# Designing an antibody Fv against a DUF370 domain-containing protein

Target, a DUF370 domain-containing protein: MMYVHAGNSRIIRTKSIIGIFDMDTATMAPATREFLKRAEKDGRLVNIREELPKSFIVTEDPGKKVYVSQLSVGALIGRSREGE

Starting Fv, numbered sequentially along each chain: VH: QVQLVQSGAEVKKPGSSVKVSCKASGGSSRISLLGWVRQAPGQGLEWVGSVITTVDLPNYARKFQGRVTITADKSSNIAYMELTSLRFEDTAVYYCARRDFRGPFLPVIEGFHAFDVWGQGTTVTVSS VL: QSALTQPPSASGSPGQSVTISCTGTYNDVGKEMVFSWYQQHAGKVPKLMIFEDKKRSSGVPDRFSGSKSGNTASLTVSGLQAEDEADYYCSSGGIYSFGFVFGGGTKLTVL

The predicted pose of the binder on its target:
Amino acid sequence: MMYVHAGNSRIIRTKSIIGIFDMDTATMAPATREFLKRAEKDGRLVNIREELPKSFIVTEDPGKKVYVSQLSVGALIGRSREGE
Amino acid sequence: QVQLVQSGAEVKKPGSSVKVSCKASGGSSRISLLGWVRQAPGQGLEWVGSVITTVDLPNYARKFQGRVTITADKSSNIAYMELTSLRFEDTAVYYCARRDFRGPFLPVIEGFHAFDVWGQGTTVTVSS
Amino acid sequence: QSALTQPPSASGSPGQSVTISCTGTYNDVGKEMVFSWYQQHAGKVPKLMIFEDKKRSSGVPDRFSGSKSGNTASLTVSGLQAEDEADYYCSSGGIYSFGFVFGGGTKLTVL
């Protein structure tokens, strides 16, 4: 499978994904909050929907985009496995 | 095929700092996540912290927050763990270990990662 | 914060089966726990045996098997051999994206 559907018709190349993180638990770490602030400041943060974010996806895409998704980590994993 | 080789044993005084290195060599050397795990004499394994090397995103166990810094130099394939304000109870063997983000399908951080390659360990002794 | 409880010891005779349990606490934030198992012989570095609850690491014989029911993971060693005598640690991802929690370890003795 080459792509994961991350909600709102957004697709992400599977092989460019570095990690998929739970928004609530990962942001308990200060370094994670600083990482997300830096991504936003640099224009790398892509909000997939305006709903409450549940996850963020860190990529090696050109521009090193960080996608914020309303889908849970479990939902994203399930979608990627179904596309196998 | 990938090997993790750590720096040699250290003897340190209380209140000082130690910096342990871990170099990846052989095979495919791409390491997306590198972790540090310690083991005090006669005790179990204890996670100290990790870093996602490609984006320099560290995370530390709550117990070590404020005293540990974990870094990686992608160009040399060397990672470092620095522990400051050393105490007698920091005496342990410190291991570096790789988490493979290229597992069965997708890298998944929440509980799906395992340390599949381990360094030989570095003994740090804190003694006055 | 997750915590993992293992029995401190287990034993069996050659050829028997031994099961080591690893139980997560109810104070988890409702995330599904996913477990790994490590073997450590005295004086040696840990070796990954099982990941993602039941997948064997490369080179691990199929007499090592993992399973999970609820918050409890189990490592079963069948056809017990003398070389299986070691410490066994479970681990799971914690509440944090990069966090690990190890169980306290189980010393397996082959009688």

All structures and binding effects described here were inferred by computation, not observed in experiments.

## Heavy-chain L57F/F105H/L106F

The first design, heavy-chain L57F/F105H/L106F, brought a large predicted gain and became the baseline. In CDR-H2, L57 had touched only target F35, whereas F57 lay against target F21, T32, F35 and F56, a largely aromatic patch that plausibly suited a ring. In CDR-H3, H105 gave up the contact with target E84, and F106 kept none of leucine's contacts steadily. The pose also shifted, so no single change could be credited.

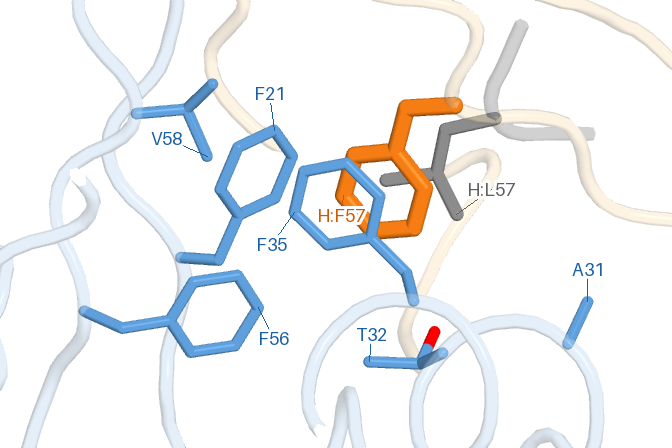
Heavy-chain L57F near target F21, T32, F35 and F56, with the old side chain gray, the new one orange and target residues blue. Each close-up shows one of several predicted models, with close polar atoms joined by dashes; the text goes by what most predictions agree on, which may be fewer bonds.

## Heavy-chain F57N

With heavy-chain F57N alone, the modelled interface deteriorated sharply, and no reliable binding arrangement emerged. A small polar amide probably could not replace the ring among target F21, F35 and F56. The baseline kept F57.

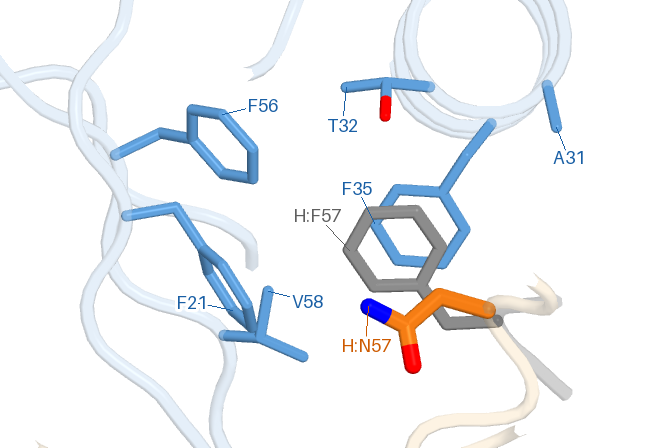
Heavy-chain F57N, laid onto the earlier pose, near target F21, F35 and F56.

## Heavy-chain F57N/P107L

Heavy-chain F57N/P107L was likewise predicted to weaken binding greatly and was dropped. In CDR-H3, P107 had only grazed target I17, I18 and G19. The model was too uncertain to show what leucine did there, but it did not compensate for F57N.

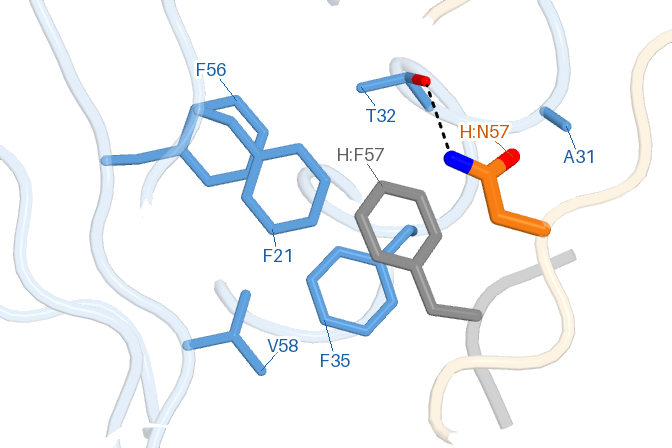
Heavy-chain F57N beside target F21, T32, F35 and F56.

## Heavy-chain V55T/F57M

A large predicted loss followed heavy-chain V55T/F57M, and the Fv could not be placed with confidence. In CDR-H2, V55 had rested on target strand residues I18 and V58. Threonine introduced a hydroxyl at this nonpolar site, while methionine removed the ring at 57. Either could have been responsible, and neither was kept.

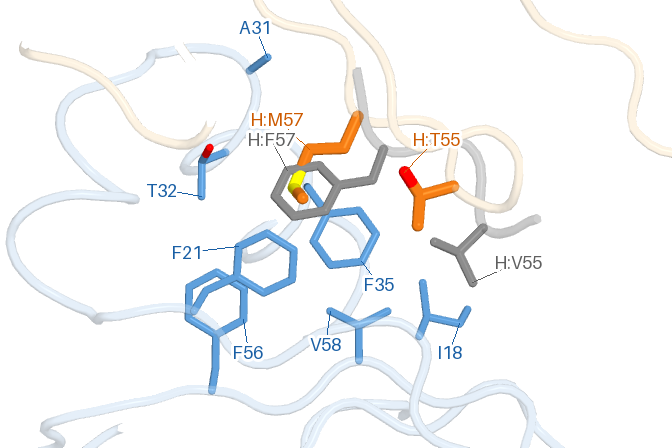
Heavy-chain V55T/F57M near target I18, V58, F21 and F35.

## Heavy-chain P107V/I109P

Heavy-chain P107V/I109P was predicted to stabilize the complex and became the baseline. Where P107 had merely brushed the target, V107 formed a backbone-to-backbone hydrogen bond with target I18. Proline lacks an amide hydrogen, so replacing it may have helped CDR-H3 pair with this strand.

Heavy-chain P109 lost isoleucine's contact with target I77, but F106 now settled against target I17, I20 and I77. The benefit could be assigned only to the two changes together.

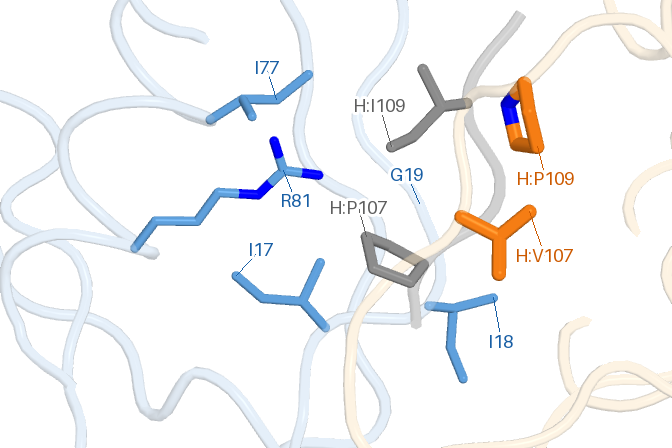
Heavy-chain P107V/I109P near target I17, I18, G19 and I77.

## Heavy-chain P104I

Predicted binding was essentially unchanged by heavy-chain P104I. In CDR-H3, P104 had no consistent partner, whereas isoleucine reached target T14. Light-chain Y96 also gained a backbone hydrogen bond with target A26. These extra contacts brought no net benefit, and P104 stayed.

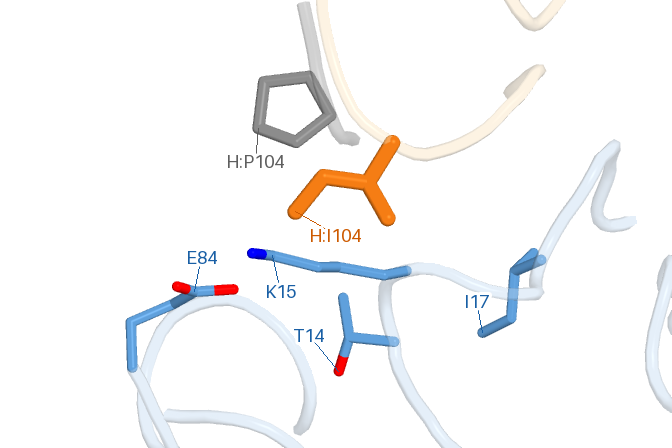
Heavy-chain P104I beside target T14, K15 and I17.

## Heavy-chain V55R/D56K with light-chain Y96R

Combining heavy-chain V55R/D56K with light-chain Y96R was predicted to destabilize the complex severely, and the design was set aside. Heavy-chain V55 had contacted target I18 and V58, D56 had skimmed target F35, and light-chain Y96 in CDR-L3 had leaned on target F21 and A26. Positive charges may have suited these nonpolar partners poorly, though no dependable pose was available to check.

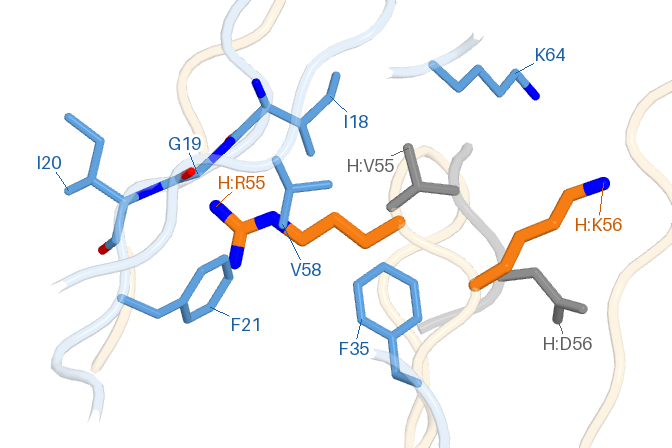
Heavy-chain V55R/D56K, laid onto the earlier pose, near target I18, F35 and V58.

## Heavy-chain I31L/P58E/F106P

Heavy-chain I31L/P58E/F106P produced a large predicted loss and was not retained. I31 in CDR-H1 had touched target I18, and P58 in CDR-H2 had only grazed target A31. F106 had spanned target I17 through I20 as well as helical I77 and S80. Proline could hardly cover that surface, but with several changes and no trustworthy pose, the cause remained open.

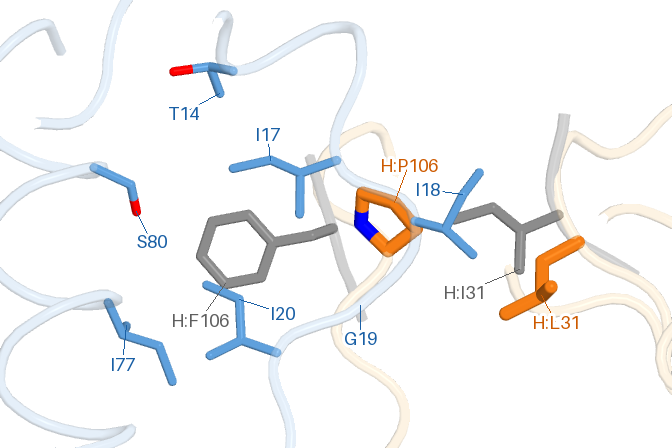
Heavy-chain I31L and F106P near target I17, I18, I20 and I77.

## Heavy-chain V108T

The modelled interface improved with heavy-chain V108T, which joined the baseline. In CDR-H3, valine had scarcely reached target I20, while threonine sat against target I77. Light-chain F98 also replaced light-chain V29 as a partner of target T25. The two side chains are similar in size and no hydrogen bond appeared for the hydroxyl, so a subtle repositioning may have been responsible.

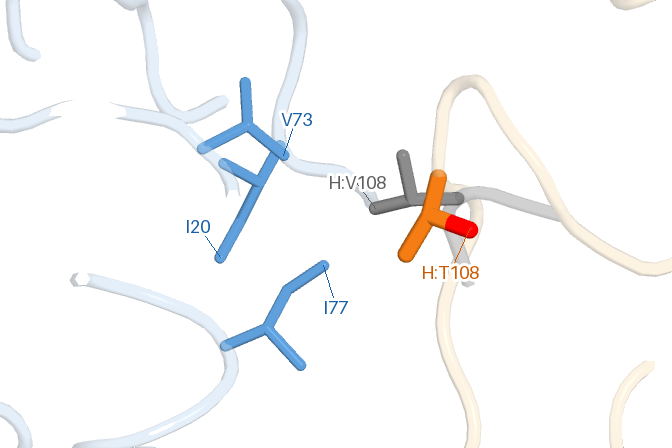
Heavy-chain V108T near target I20, V73 and I77.

## Heavy-chain T108Q

Heavy-chain T108Q was predicted to weaken binding, so threonine remained. Glutamine left target I77 and only brushed target I20 and V73. Neighbouring heavy-chain V107, by then hydrogen-bonded to the backbones of both target I18 and I20, lost both bonds. The longer side chain apparently disturbed the loop's pairing with the strand.

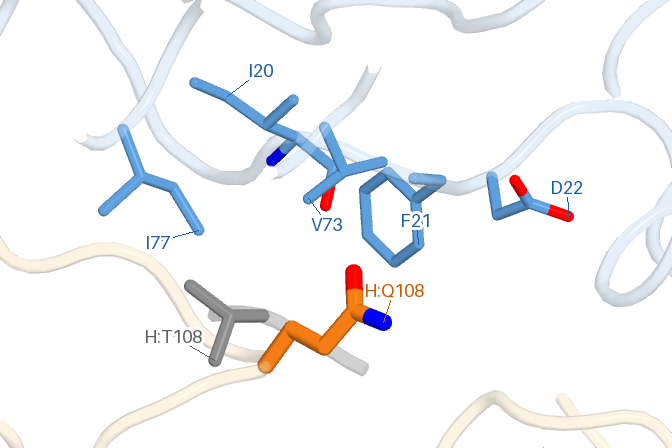
Heavy-chain T108Q near target I20, V73 and I77.

## Heavy-chain T54H

Heavy-chain T54H, in CDR-H2, gave a predicted loss and was discarded. Threonine had touched target I18 and E60 and made a backbone hydrogen bond to target K64. Histidine kept that bond and added one to E60, but no longer touched I18.

Heavy-chain R30 also lost its bond to the target I17 backbone, I52 left target F21, and F106 left target S80. The new polar contact seemingly did not repay these losses.

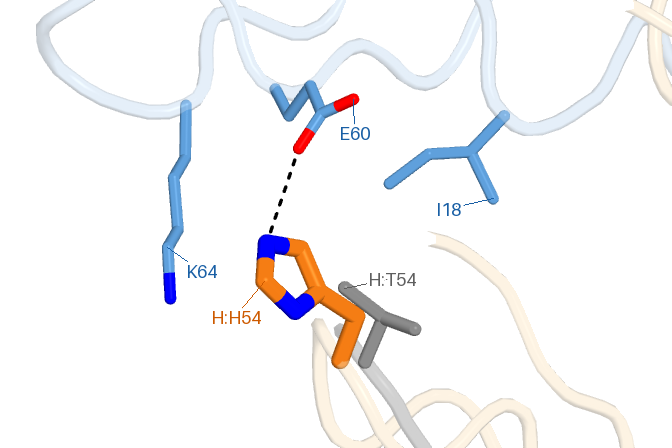
Heavy-chain T54H beside target I18, E60 and K64.

## Heavy-chain I31V/F57A

The modelled interface deteriorated greatly with heavy-chain I31V/F57A, leaving no credible pose and the baseline unchanged. Both changes trimmed hydrophobic side chains, one facing target I18 and the other the aromatic patch. Given the F57N result, removing the ring was the likelier cause, although I31V was not tested alone.

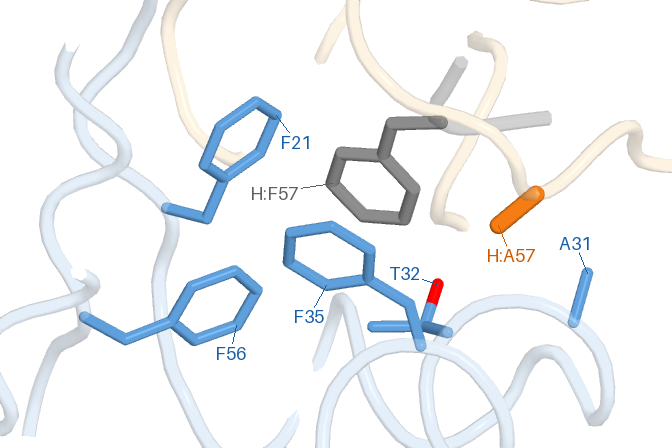
Heavy-chain F57A near target F21, T32, F35 and F56.

## Heavy-chain I31M

Heavy-chain I31M was predicted to destabilize the complex and was not adopted. Methionine still touched target I18, but adjacent heavy-chain R30 lost its hydrogen bond to the target I17 backbone. The branched, less flexible isoleucine may have held this part of CDR-H1 in better register.

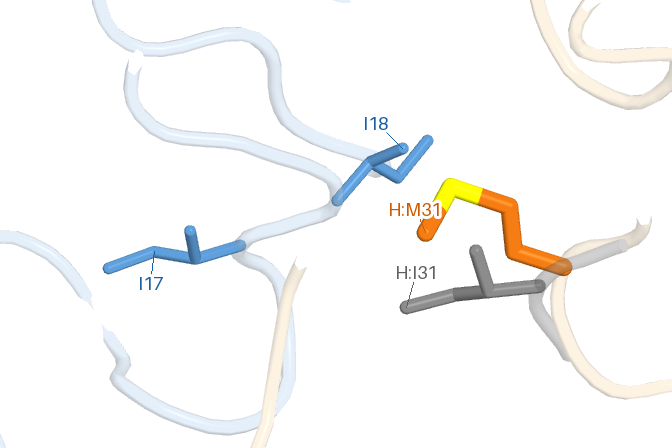
Heavy-chain I31M beside target I17 and I18.

## Heavy-chain F57W with light-chain F98M

Pairing heavy-chain F57W with light-chain F98M led to a large predicted loss, and both changes were dropped. Tryptophan kept all of phenylalanine's partners and added target V58, while methionine in CDR-L3 lost hold of target T25. Despite new contacts nearby, heavy-chain I52, Y60 and Q65 came away from target F21, A31 and P30, respectively. The larger ring may have displaced its neighbours, but its effect could not be separated from that of F98M.

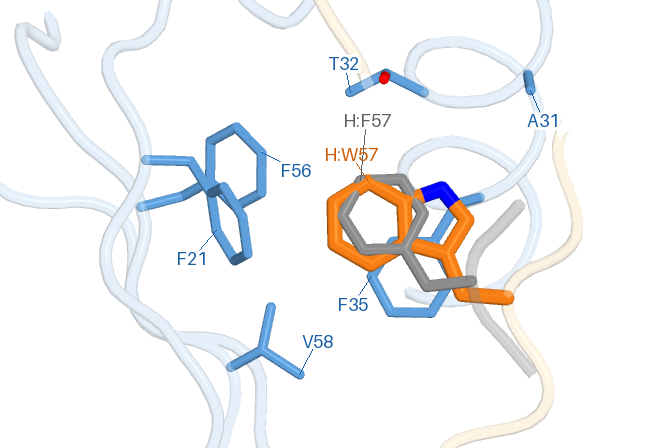
Heavy-chain F57W near target F21, F35, F56 and V58.

## Heavy-chain T108W

For heavy-chain T108W the result was a predicted loss, and T108 stayed. Tryptophan found no lasting contact to replace threonine's with target I77. Light-chain F98 moved from target T25 to F21, which light-chain Y96 no longer touched. Together with T108Q, this suggested that position 108 favored a compact residue.

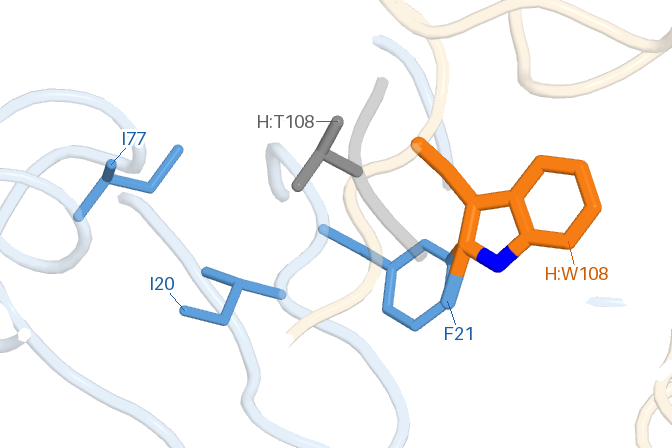
Heavy-chain T108W near target I20, F21 and I77.

## Heavy-chain R30Y/D56F with light-chain Y96R

Heavy-chain R30Y/D56F with light-chain Y96R was predicted to weaken binding substantially and was not carried forward. R30 had hydrogen-bonded to the backbones of target K15 and I17, whereas tyrosine made no stable contact. Heavy-chain F56 gained a backbone hydrogen bond to target R38, but light-chain R96 gave up target F21 and only grazed target T25. The lost interactions probably outweighed the new one.

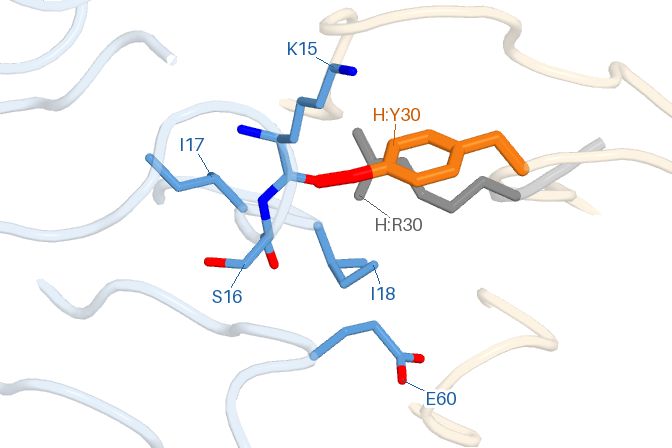
Heavy-chain R30Y near target K15, S16 and I17.

## What the predictions favor

The best design carried heavy-chain L57F/F105H/L106F/P107V/V108T/I109P and the original light chain. Its interface was modelled with confidence and represented a large predicted gain over the start.

Final Fv: VH: QVQLVQSGAEVKKPGSSVKVSCKASGGSSRISLLGWVRQAPGQGLEWVGSVITTVDFPNYARKFQGRVTITADKSSNIAYMELTSLRFEDTAVYYCARRDFRGPHFVTPEGFHAFDVWGQGTTVTVSS VL: QSALTQPPSASGSPGQSVTISCTGTYNDVGKEMVFSWYQQHAGKVPKLMIFEDKKRSSGVPDRFSGSKSGNTASLTVSGLQAEDEADYYCSSGGIYSFGFVFGGGTKLTVL

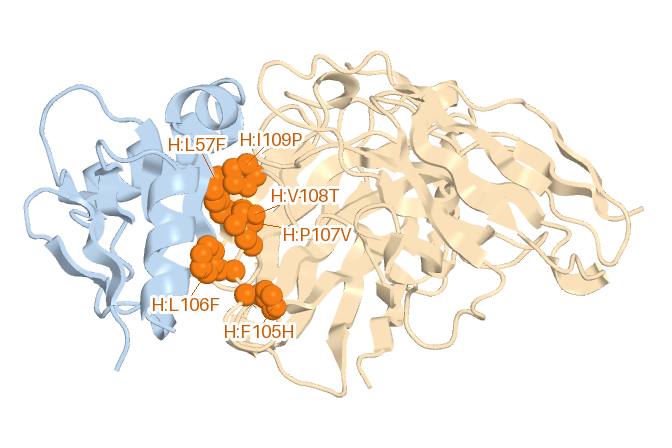
The final complex, with the target pale blue, the Fv pale orange and side chains that differ from the start as orange spheres.

The predictions favor hydrophobic cover over the target's I18–F21 strand and its neighbouring helices. Phenylalanine at heavy-chain 57 suits the patch of target F21, T32, F35 and F56, while another at 106 bridges the strand and target I77. Heavy-chain V107 supplies backbone pairing with target I18 and I20, followed by compact T108 against target I77 and P109, which ultimately rested on target F21 and V73.

Around this core, the models favor heavy-chain I31, T54 and V55 on target I18, with heavy-chain R30 bonding to the target backbone at K15 and I17. Aromatic light-chain Y96 and F98 cover target F21 and T25.

The predictions argue against removing the ring at heavy-chain 57 or lengthening the side chain at 108. Less certainly, since those changes came in groups, they disfavor proline at heavy-chain 106 or 107 and charges facing the nonpolar surface. They also discourage adding a contact at the expense of existing packing and backbone hydrogen bonds.